Client: An arginine on a strand of my target, an HTH LytTR-type domain-containing protein, meets both a glutamate and a glutamine of my 65-residue minibinder.

The target is: MKLTVEEHPGLPDIEVDIRCPSIDRRVEAIVAAANAAERRLLGANEQGTFILEPAQVLYAESVDGRSFLYGRDRVLESPLRLYELEAELAGSEFVRASKSLLVNFDAVRGLRPYPNARIELILENGEHLIASRQYAPAIKRKIGL

The starting binder is: MTEKERIIAVLSAMYDAVEMRQIRYDRRALNSDDPRERAYYFELAAELNPTHQLLLAMIEERKAQ

Predicted structure:
């Protein structure tokens, strides 16, 4: 795959052109990533409702049926259930790590085996998360292990 | 729903609850700088290992029938 990026200051927005012999899973993944880059999420706290980009979220966690978006500087409640967030973020760097946890793998800086077929995830902010046994295989596939 | 499926569903719910509790304890320990707090929560998680393993074995036994 050949990839070239050129800056054109006069261009009104990003243009993505894909030239390929056929539309396959790799082409579909690139298209999904481009669409995901433009996605916006809603999150709320006591000060109001905010629009944020998925890249601002380190992970999402479900607590008592409520979904929380953990950012670098703030925690916001999402109006979406965790499974809805997972669907909205399909094709992105977000991976389900447990029944209650959706992790942005762009924010993961380390992985270690953890007892009972689990995985310890170490985030860029130094926080430790644990992927459950059920979801450990999906995480290994995401990172090529 | 069959009796087998009902039993597996109940065992799976119990298994998931035990695993999530172990994970909560382990995360609390991993995110603590206090050695006594770390040891305490690691021990609480480890105390659930026999129950967690038993439930997994019971689920797998039912699925093999």
């Amino acid at each position: 795959m050949k990839l070239t990026v050129e800056e054109h200051p006069g261009l009104p927005d990003i243009e993505v052109d894909i030239r390929c012999p056929s539309i396959d899973r790799r082409v579909e993944a690139i298209v999904a990533a481009a669409n995901a880059a433009e996605r916006r999420l809603l999150g709320a706290n006591e000060q109001g409702t905010f629009i944020l980009e998925p890249a601002q979220v380190l992970y999402a966690e479900s607590v008592d049926g409520r979904s929380f978006l953990y950012g670098r500087d703030r925690v916001l409640e999402s109006p979406l259930r965790l499974y809805e967030l997972e669907a909205e973020l399909a094709g992105s760097e977000f991976v389900r790590a447990s029944k209650s946890l959706l992790v942005n793998f762009d924010a993961v800086r380390g992985l270690r085996p953890y007892p009972n077929a689990r995985i310890e995830l170490i985030l860029e902010n130094g926080e430790h998360l644990i992927a459950s046994r059920q979801y450990a295989p999906a995480i290994k596939r995401k990172i090529g292990l | 729903m069959t009796e087998k499926e009902r039993i597996i569903a109940v065992l799976s719910a119990m298994y998931d609850a035990v695993e999530m509790r172990q994970i909560r304890y382990d995360r609390r320990a991993l995110n603590s700088d206090d050695p006594r707090e770390r040891a305490y929560y690691f021990e609480l998680a480890a105390e659930l290992n026999p129950t967690h393993q038993l439930l997994l074995a019971m689920i797998e036994e039912r699925k093999a029938q």

Consultant: That is the target's Arg118, which forms a salt bridge with binder Glu19 and a hydrogen bond with binder Gln22. Both lie on the first helix, which supplies most of the starting interface. All the structures and outcomes we discuss are model predictions, not experimental findings.

Client: Take that binder as the parent sequence. How does a mutant with tryptophan in place of its Asp16 compare in affinity?

Consultant: It is predicted to fall far short. Asp16, on the first helix, lies against the target's Lys99 and forms a salt bridge with it. Tryptophan removes the charge and adds bulk, either of which may explain why the mutant has no reliable placement.

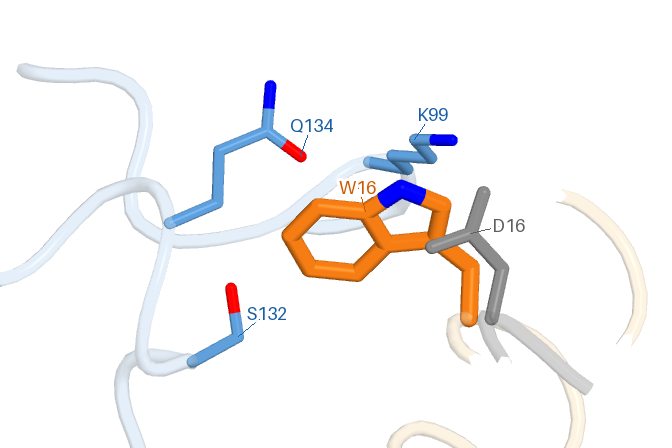
Tryptophan (orange) in place of binder Asp16 (gray), overlaid on the parent's pose, with target Lys99, Ser132 and Gln134 in blue. Throughout, dashed lines are the polar contacts of just the one model drawn; some don't hold up in repeat predictions, and the text doesn't count them.

Client: Which way does asparagine in place of Gln53 shift affinity?

Consultant: Upward, by prediction, so this becomes the parent sequence. Gln53, on the second helix, hydrogen-bonds to target Asn116, whereas the shorter asparagine has no lasting contact. However, binder His52 now rests on Asn116, and Glu19 gains packing against target Ser132 and a hydrogen bond to the backbone of target Arg133. The benefit seems indirect.

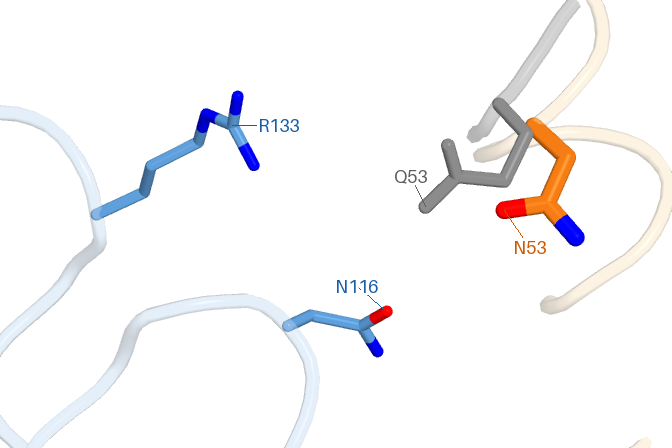
Asparagine in place of Gln53, with target Asn116 and Arg133.

Client: Does phenylalanine in place of Tyr15, with glutamine in place of Asn53, favour binding or disfavour it?

Consultant: The pair is predicted to disfavour it. Either ring at first-helix position 15 lies against target Arg133, and neither amide at 53 holds a steady contact here. The contacts just gained by Glu19 and His52 disappear, which suggests the restored glutamine contributes, though the ring's missing hydroxyl could matter too.

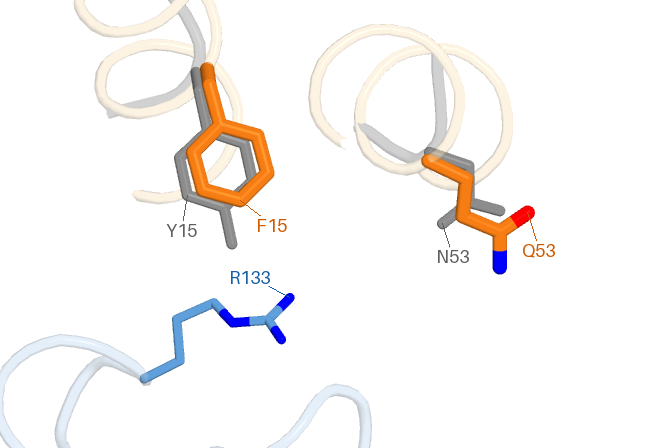
Phenylalanine in place of Tyr15 and glutamine in place of Asn53, with target Arg133.

Client: How does alanine in place of Arg24, with tyrosine in place of Arg62, compare with the parent sequence?

Consultant: It outperforms it in predicted affinity, and both substitutions are kept. Neither position, on the first and second helix respectively, steadily touches the target before or after, so the contacts do not explain the gain.

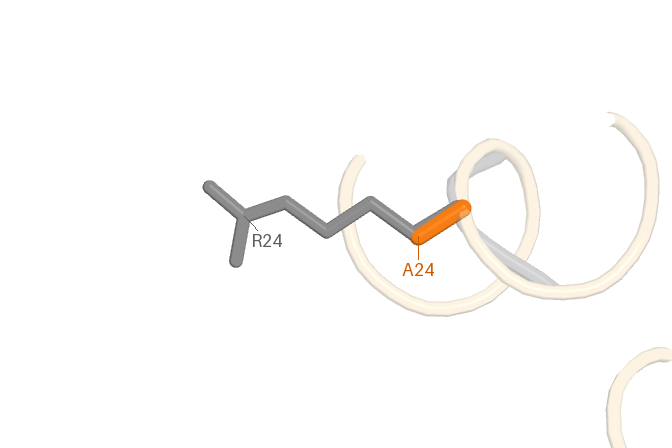
Alanine in place of Arg24, with no target residue near enough to draw.

Client: Where does affinity go with leucine in place of Glu19 and aspartate in place of Asn49?

Consultant: Steeply downward, in the model, and no dependable pose remains. Leucine cannot reproduce Glu19's salt bridge to target Arg118 or its hydrogen bond to the Arg133 backbone. Asn49, on the second helix, only grazes target Asn116, so I suspect the lost glutamate, although the substitutions are not separated.

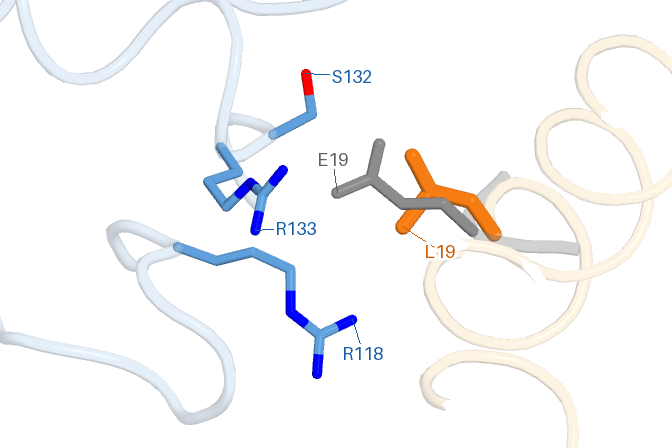
Leucine in place of Glu19, with target Arg118, Ser132 and Arg133.

Client: Is binding favoured by tyrosine in place of Asn31 and valine in place of Leu56?

Consultant: It is predicted to be strongly disfavoured. First-helix Asn31 touches target His128 and hydrogen-bonds to its backbone, while second-helix Leu56 leans on target Arg133. The mutant cannot be placed with confidence. Tyrosine may be too large for the first role, or valine too short for the second.

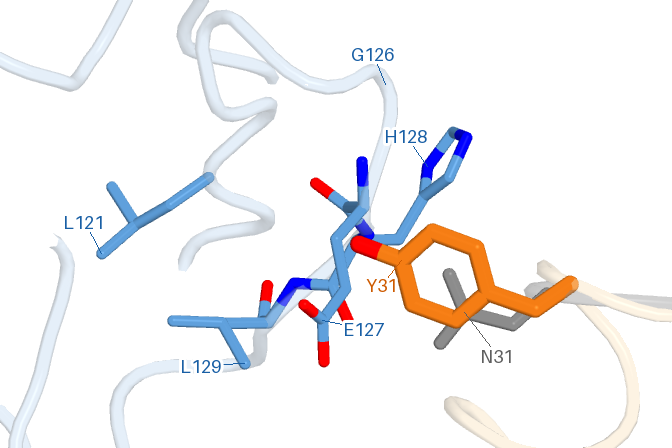
Tyrosine in place of Asn31, overlaid on the parent's pose, with target Glu127, His128 and Leu129.

Client: How does a mutant with glutamine in place of Asn49 and glutamate in place of His52 measure up?

Consultant: Its computed affinity is higher, making it the new parent sequence. The longer amide at 49 turns a glancing touch on target Asn116 into a hydrogen bond. Nearby on the second helix, His52's packing against Asn116 and hydrogen bond to target Arg118 give way to a salt bridge, so that arginine now pairs with acids from both helices. Either substitution, or both, could supply the gain.

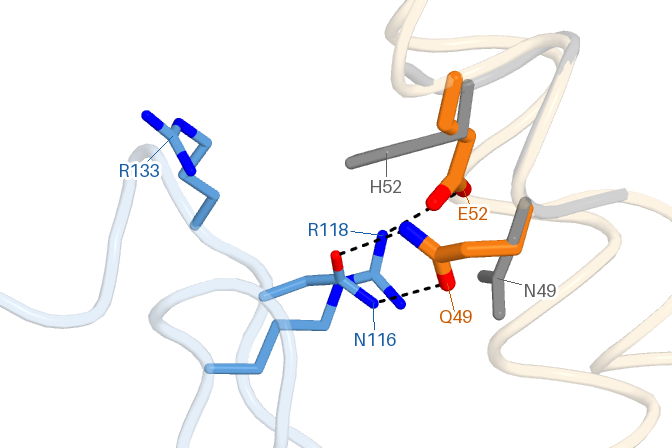
Glutamine in place of Asn49 and glutamate in place of His52, with target Asn116, Arg118 and Arg133.

Client: In which direction does leucine in place of Asn31 move affinity?

Consultant: Downward; it is expected to drop. Leucine is similar in size, but its side chain cannot hydrogen-bond to the backbone of target His128, and it finds no stable contact. Neighbouring binder Leu30 also loses touch with target Glu120 and Ile130, suggesting that the amide holds this end of the helix in position.

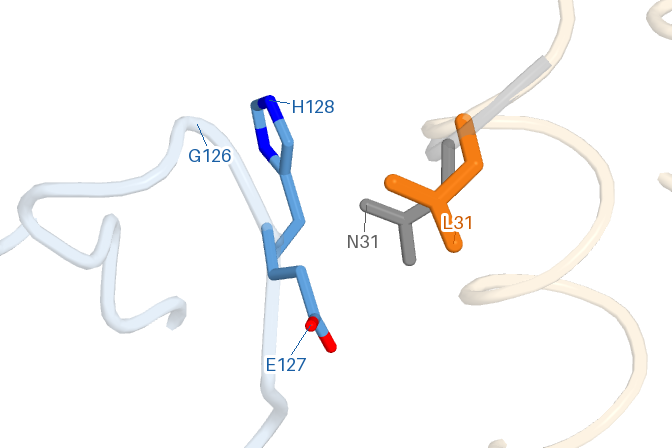
Leucine in place of Asn31, with target Gly126, Glu127 and His128.

Client: Does arginine in place of Glu52 help binding or hinder it?

Consultant: It greatly hinders predicted binding. Glu52 pairs with target Arg118, and the mutant has no trustworthy pose. Reversing the charge probably turns that attraction into repulsion.

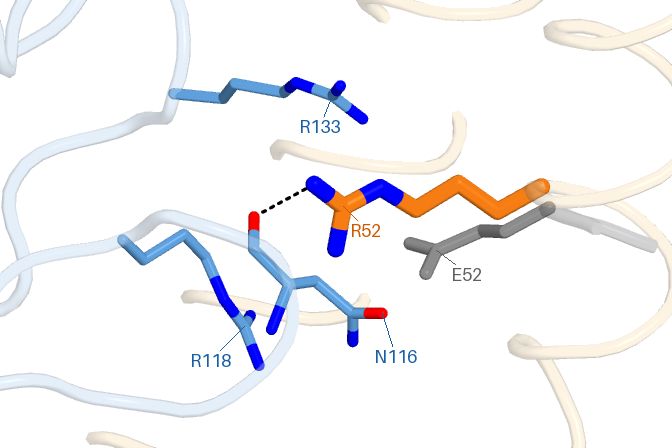
Arginine in place of Glu52, with target Asn116, Arg118 and Arg133.

Client: How does tryptophan in place of Asp26 fare against the parent sequence?

Consultant: Its modelled affinity falls far short. Asp26, on the first helix, touches and hydrogen-bonds to target Tyr114. Tryptophan spreads across target Tyr114, Pro115, Arg118 and Ile130 but loses that bond. Target Asn116 also switches hydrogen-bond partners, from binder Gln49 to Glu52 and Asn53. Broader packing apparently cannot make up for the small polar group.

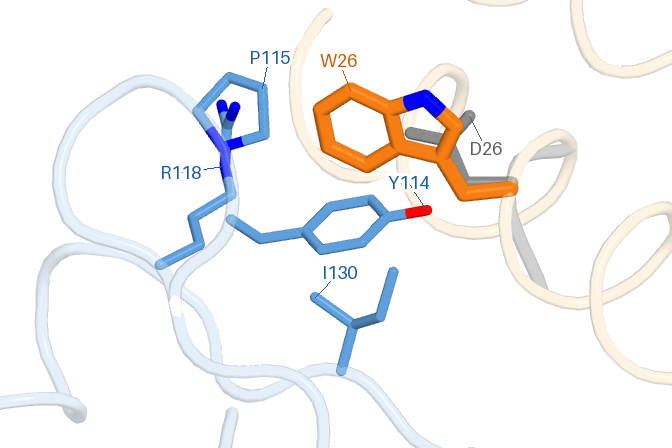
Tryptophan in place of Asp26, with target Tyr114, Pro115, Arg118 and Ile130.

Client: Which way does affinity shift with asparagine in place of Ile23 and aspartate in place of Glu37?

Consultant: The prediction is downward. First-helix Ile23 nestles against target Arg118, Ile130 and Ser132. Asparagine still touches Ile130 and hydrogen-bonds to the other two, and binder Asp16, Glu19 and Gln22 gain contacts. Yet Glu19 and Glu52 both lose their salt bridges to Arg118, so isoleucine may help position that arginine. Second-helix position 37 has no steady contact either way, but its contribution cannot be excluded.

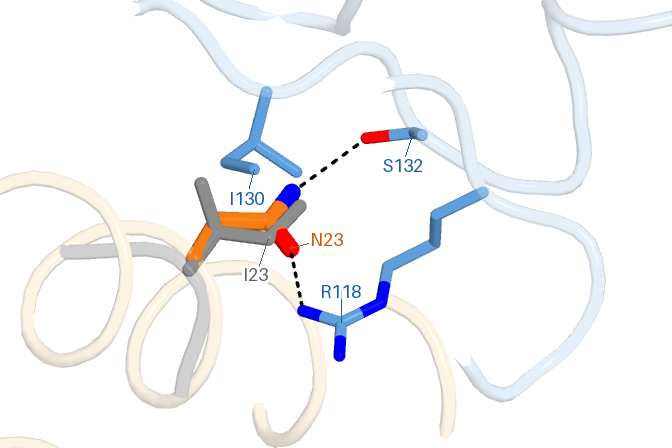
Asparagine in place of Ile23, with target Arg118, Ile130 and Ser132.

Client: Do tyrosine in place of Arg27 and tryptophan in place of Leu56 favour binding?

Consultant: They heavily disfavour it, according to the model, leaving no convincing pose. First-helix Arg27 forms a salt bridge with target Glu61 and lies along target Leu129 and Ile130. Tyrosine lacks that charge, while tryptophan may crowd target Arg133, where Leu56 rests. Either could be responsible.

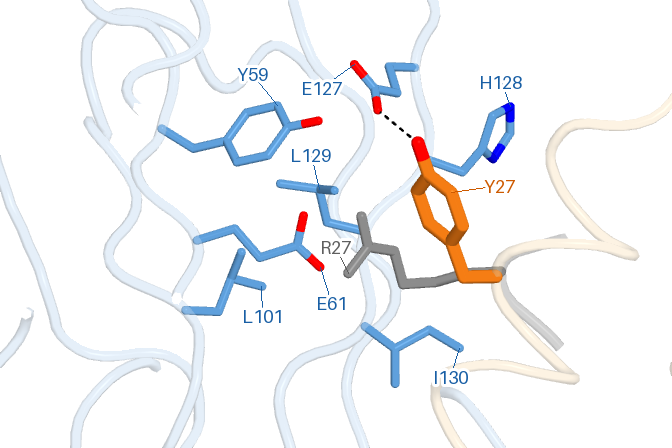
Tyrosine in place of Arg27, with target residues including Glu61, Leu129 and Ile130.

Client: How does glutamate in place of Asp16 compare?

Consultant: It closely matches the parent sequence in predicted affinity and is not carried forward. The salt bridge to target Lys99 survives, and binder Tyr15 gains a hydrogen bond to target Arg118. Considered alongside the tryptophan mutant, this suggests position 16 suits an acid of either length.

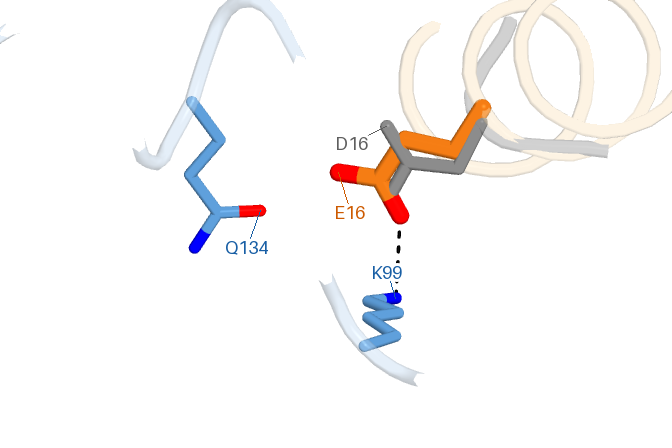
Glutamate in place of Asp16, with target Lys99 and Gln134.

Client: Does threonine in place of Asp26 send affinity up or down?

Consultant: Down, as computed. Threonine touches target Tyr114 and Ile130 without hydrogen-bonding to the tyrosine, and binder Leu30 loses its contact with that ring. Both replacements at 26 sacrifice the same bond, which points to the carboxylate's value as an acceptor.

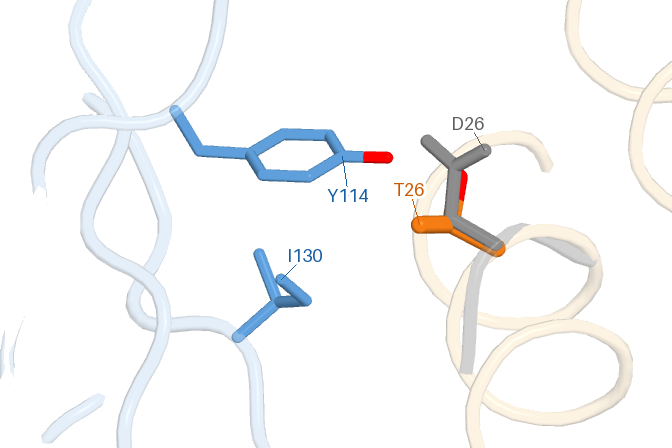
Threonine in place of Asp26, with target Tyr114 and Ile130.

Client: Does glutamine in place of Glu19, with asparagine in place of Gln49, favour binding or disfavour it?

Consultant: It is expected to disfavour it. Gln19 keeps the packing and the bond to target Arg133's backbone, but offers target Arg118 a hydrogen bond instead of a salt bridge. Asn49 merely brushes target Asn116, losing the glutamine's hydrogen bond. Lost charge and lost reach are both plausible causes.

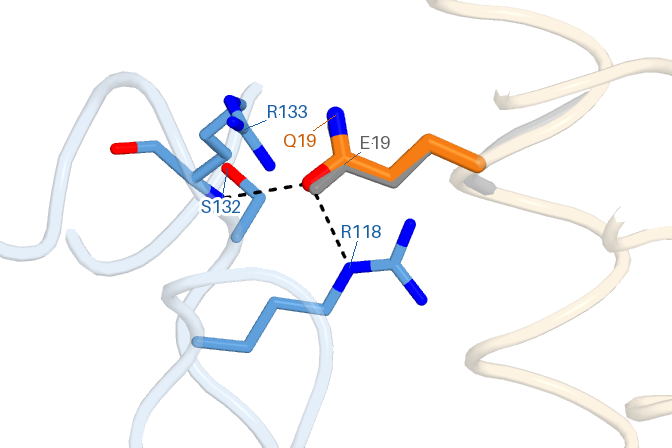
Glutamine in place of Glu19, with target Arg118, Ser132 and Arg133.

Client: How does a mutant with asparagine in place of Glu19 and tyrosine in place of Leu30 compare?

Consultant: It falls far below the parent sequence in predicted affinity, with no credible placement. Asparagine lacks the charge and length that Glu19 brings to target Arg118. First-helix Leu30 fits among target Tyr114, Glu120, His128 and Ile130, where tyrosine may be too bulky. The two effects cannot be told apart.

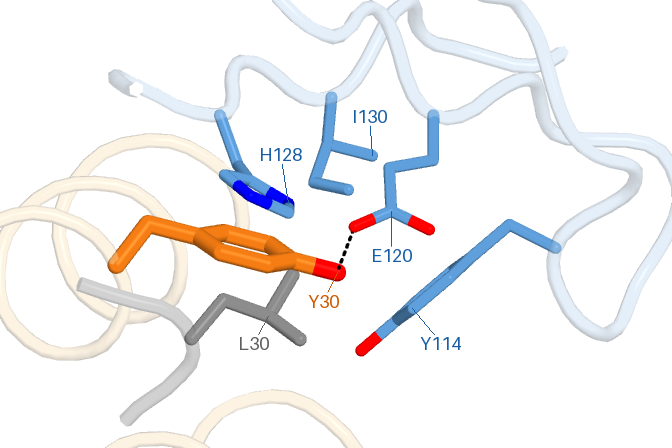
Tyrosine in place of Leu30, with target Tyr114, Glu120, His128 and Ile130.

Client: Which design is best overall?

Consultant: The one with alanine in place of Arg24, glutamine in place of Asn49, glutamate in place of His52, asparagine in place of Gln53 and tyrosine in place of Arg62. It is predicted to bind far better than the start, with a confidently modelled interface.

Its sequence is: MTEKERIIAVLSAMYDAVEMRQIAYDRRALNSDDPRERAYYFELAAELQPTENLLLAMIEEYKAQ

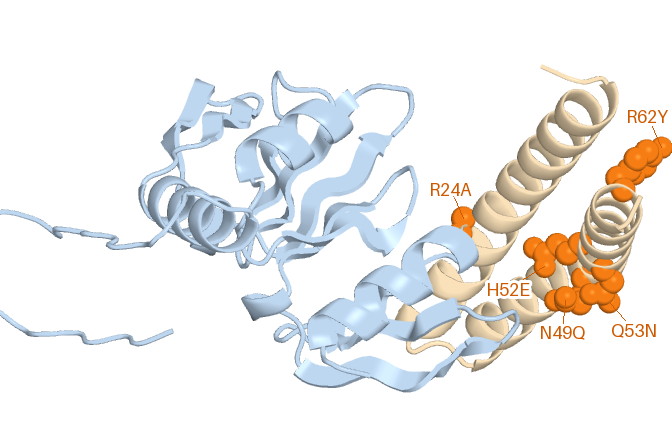
The final complex, with the target pale blue, the binder pale orange and the side chains that differ from the start as orange spheres.

Client: What does this target want from a binder?

Consultant: The predictions favour acids at binder positions 19 and 52 around target Arg118, with hydrophobic Ile23 alongside. They also favour either acid at 16 for target Lys99, arginine at 27 for target Glu61, and leucine at 30 against target Tyr114 and Ile130. Small polar side chains suit two spots: Asp26 for target Tyr114, and Asn31 for the target's His128 backbone. On the second helix, glutamine at 49 reaches target Asn116, while the shorter asparagine suits 53. Binder Tyr15 and Leu56 cover target Arg133.

The evidence is clearest at 16, 26, 31, 52 and 53, where single substitutions isolate the effect. The predictions argue against removing or reversing paired charges, trading hydrogen bonds at 26 or 31 for hydrophobic surface, and putting large aromatic rings where smaller side chains already fit.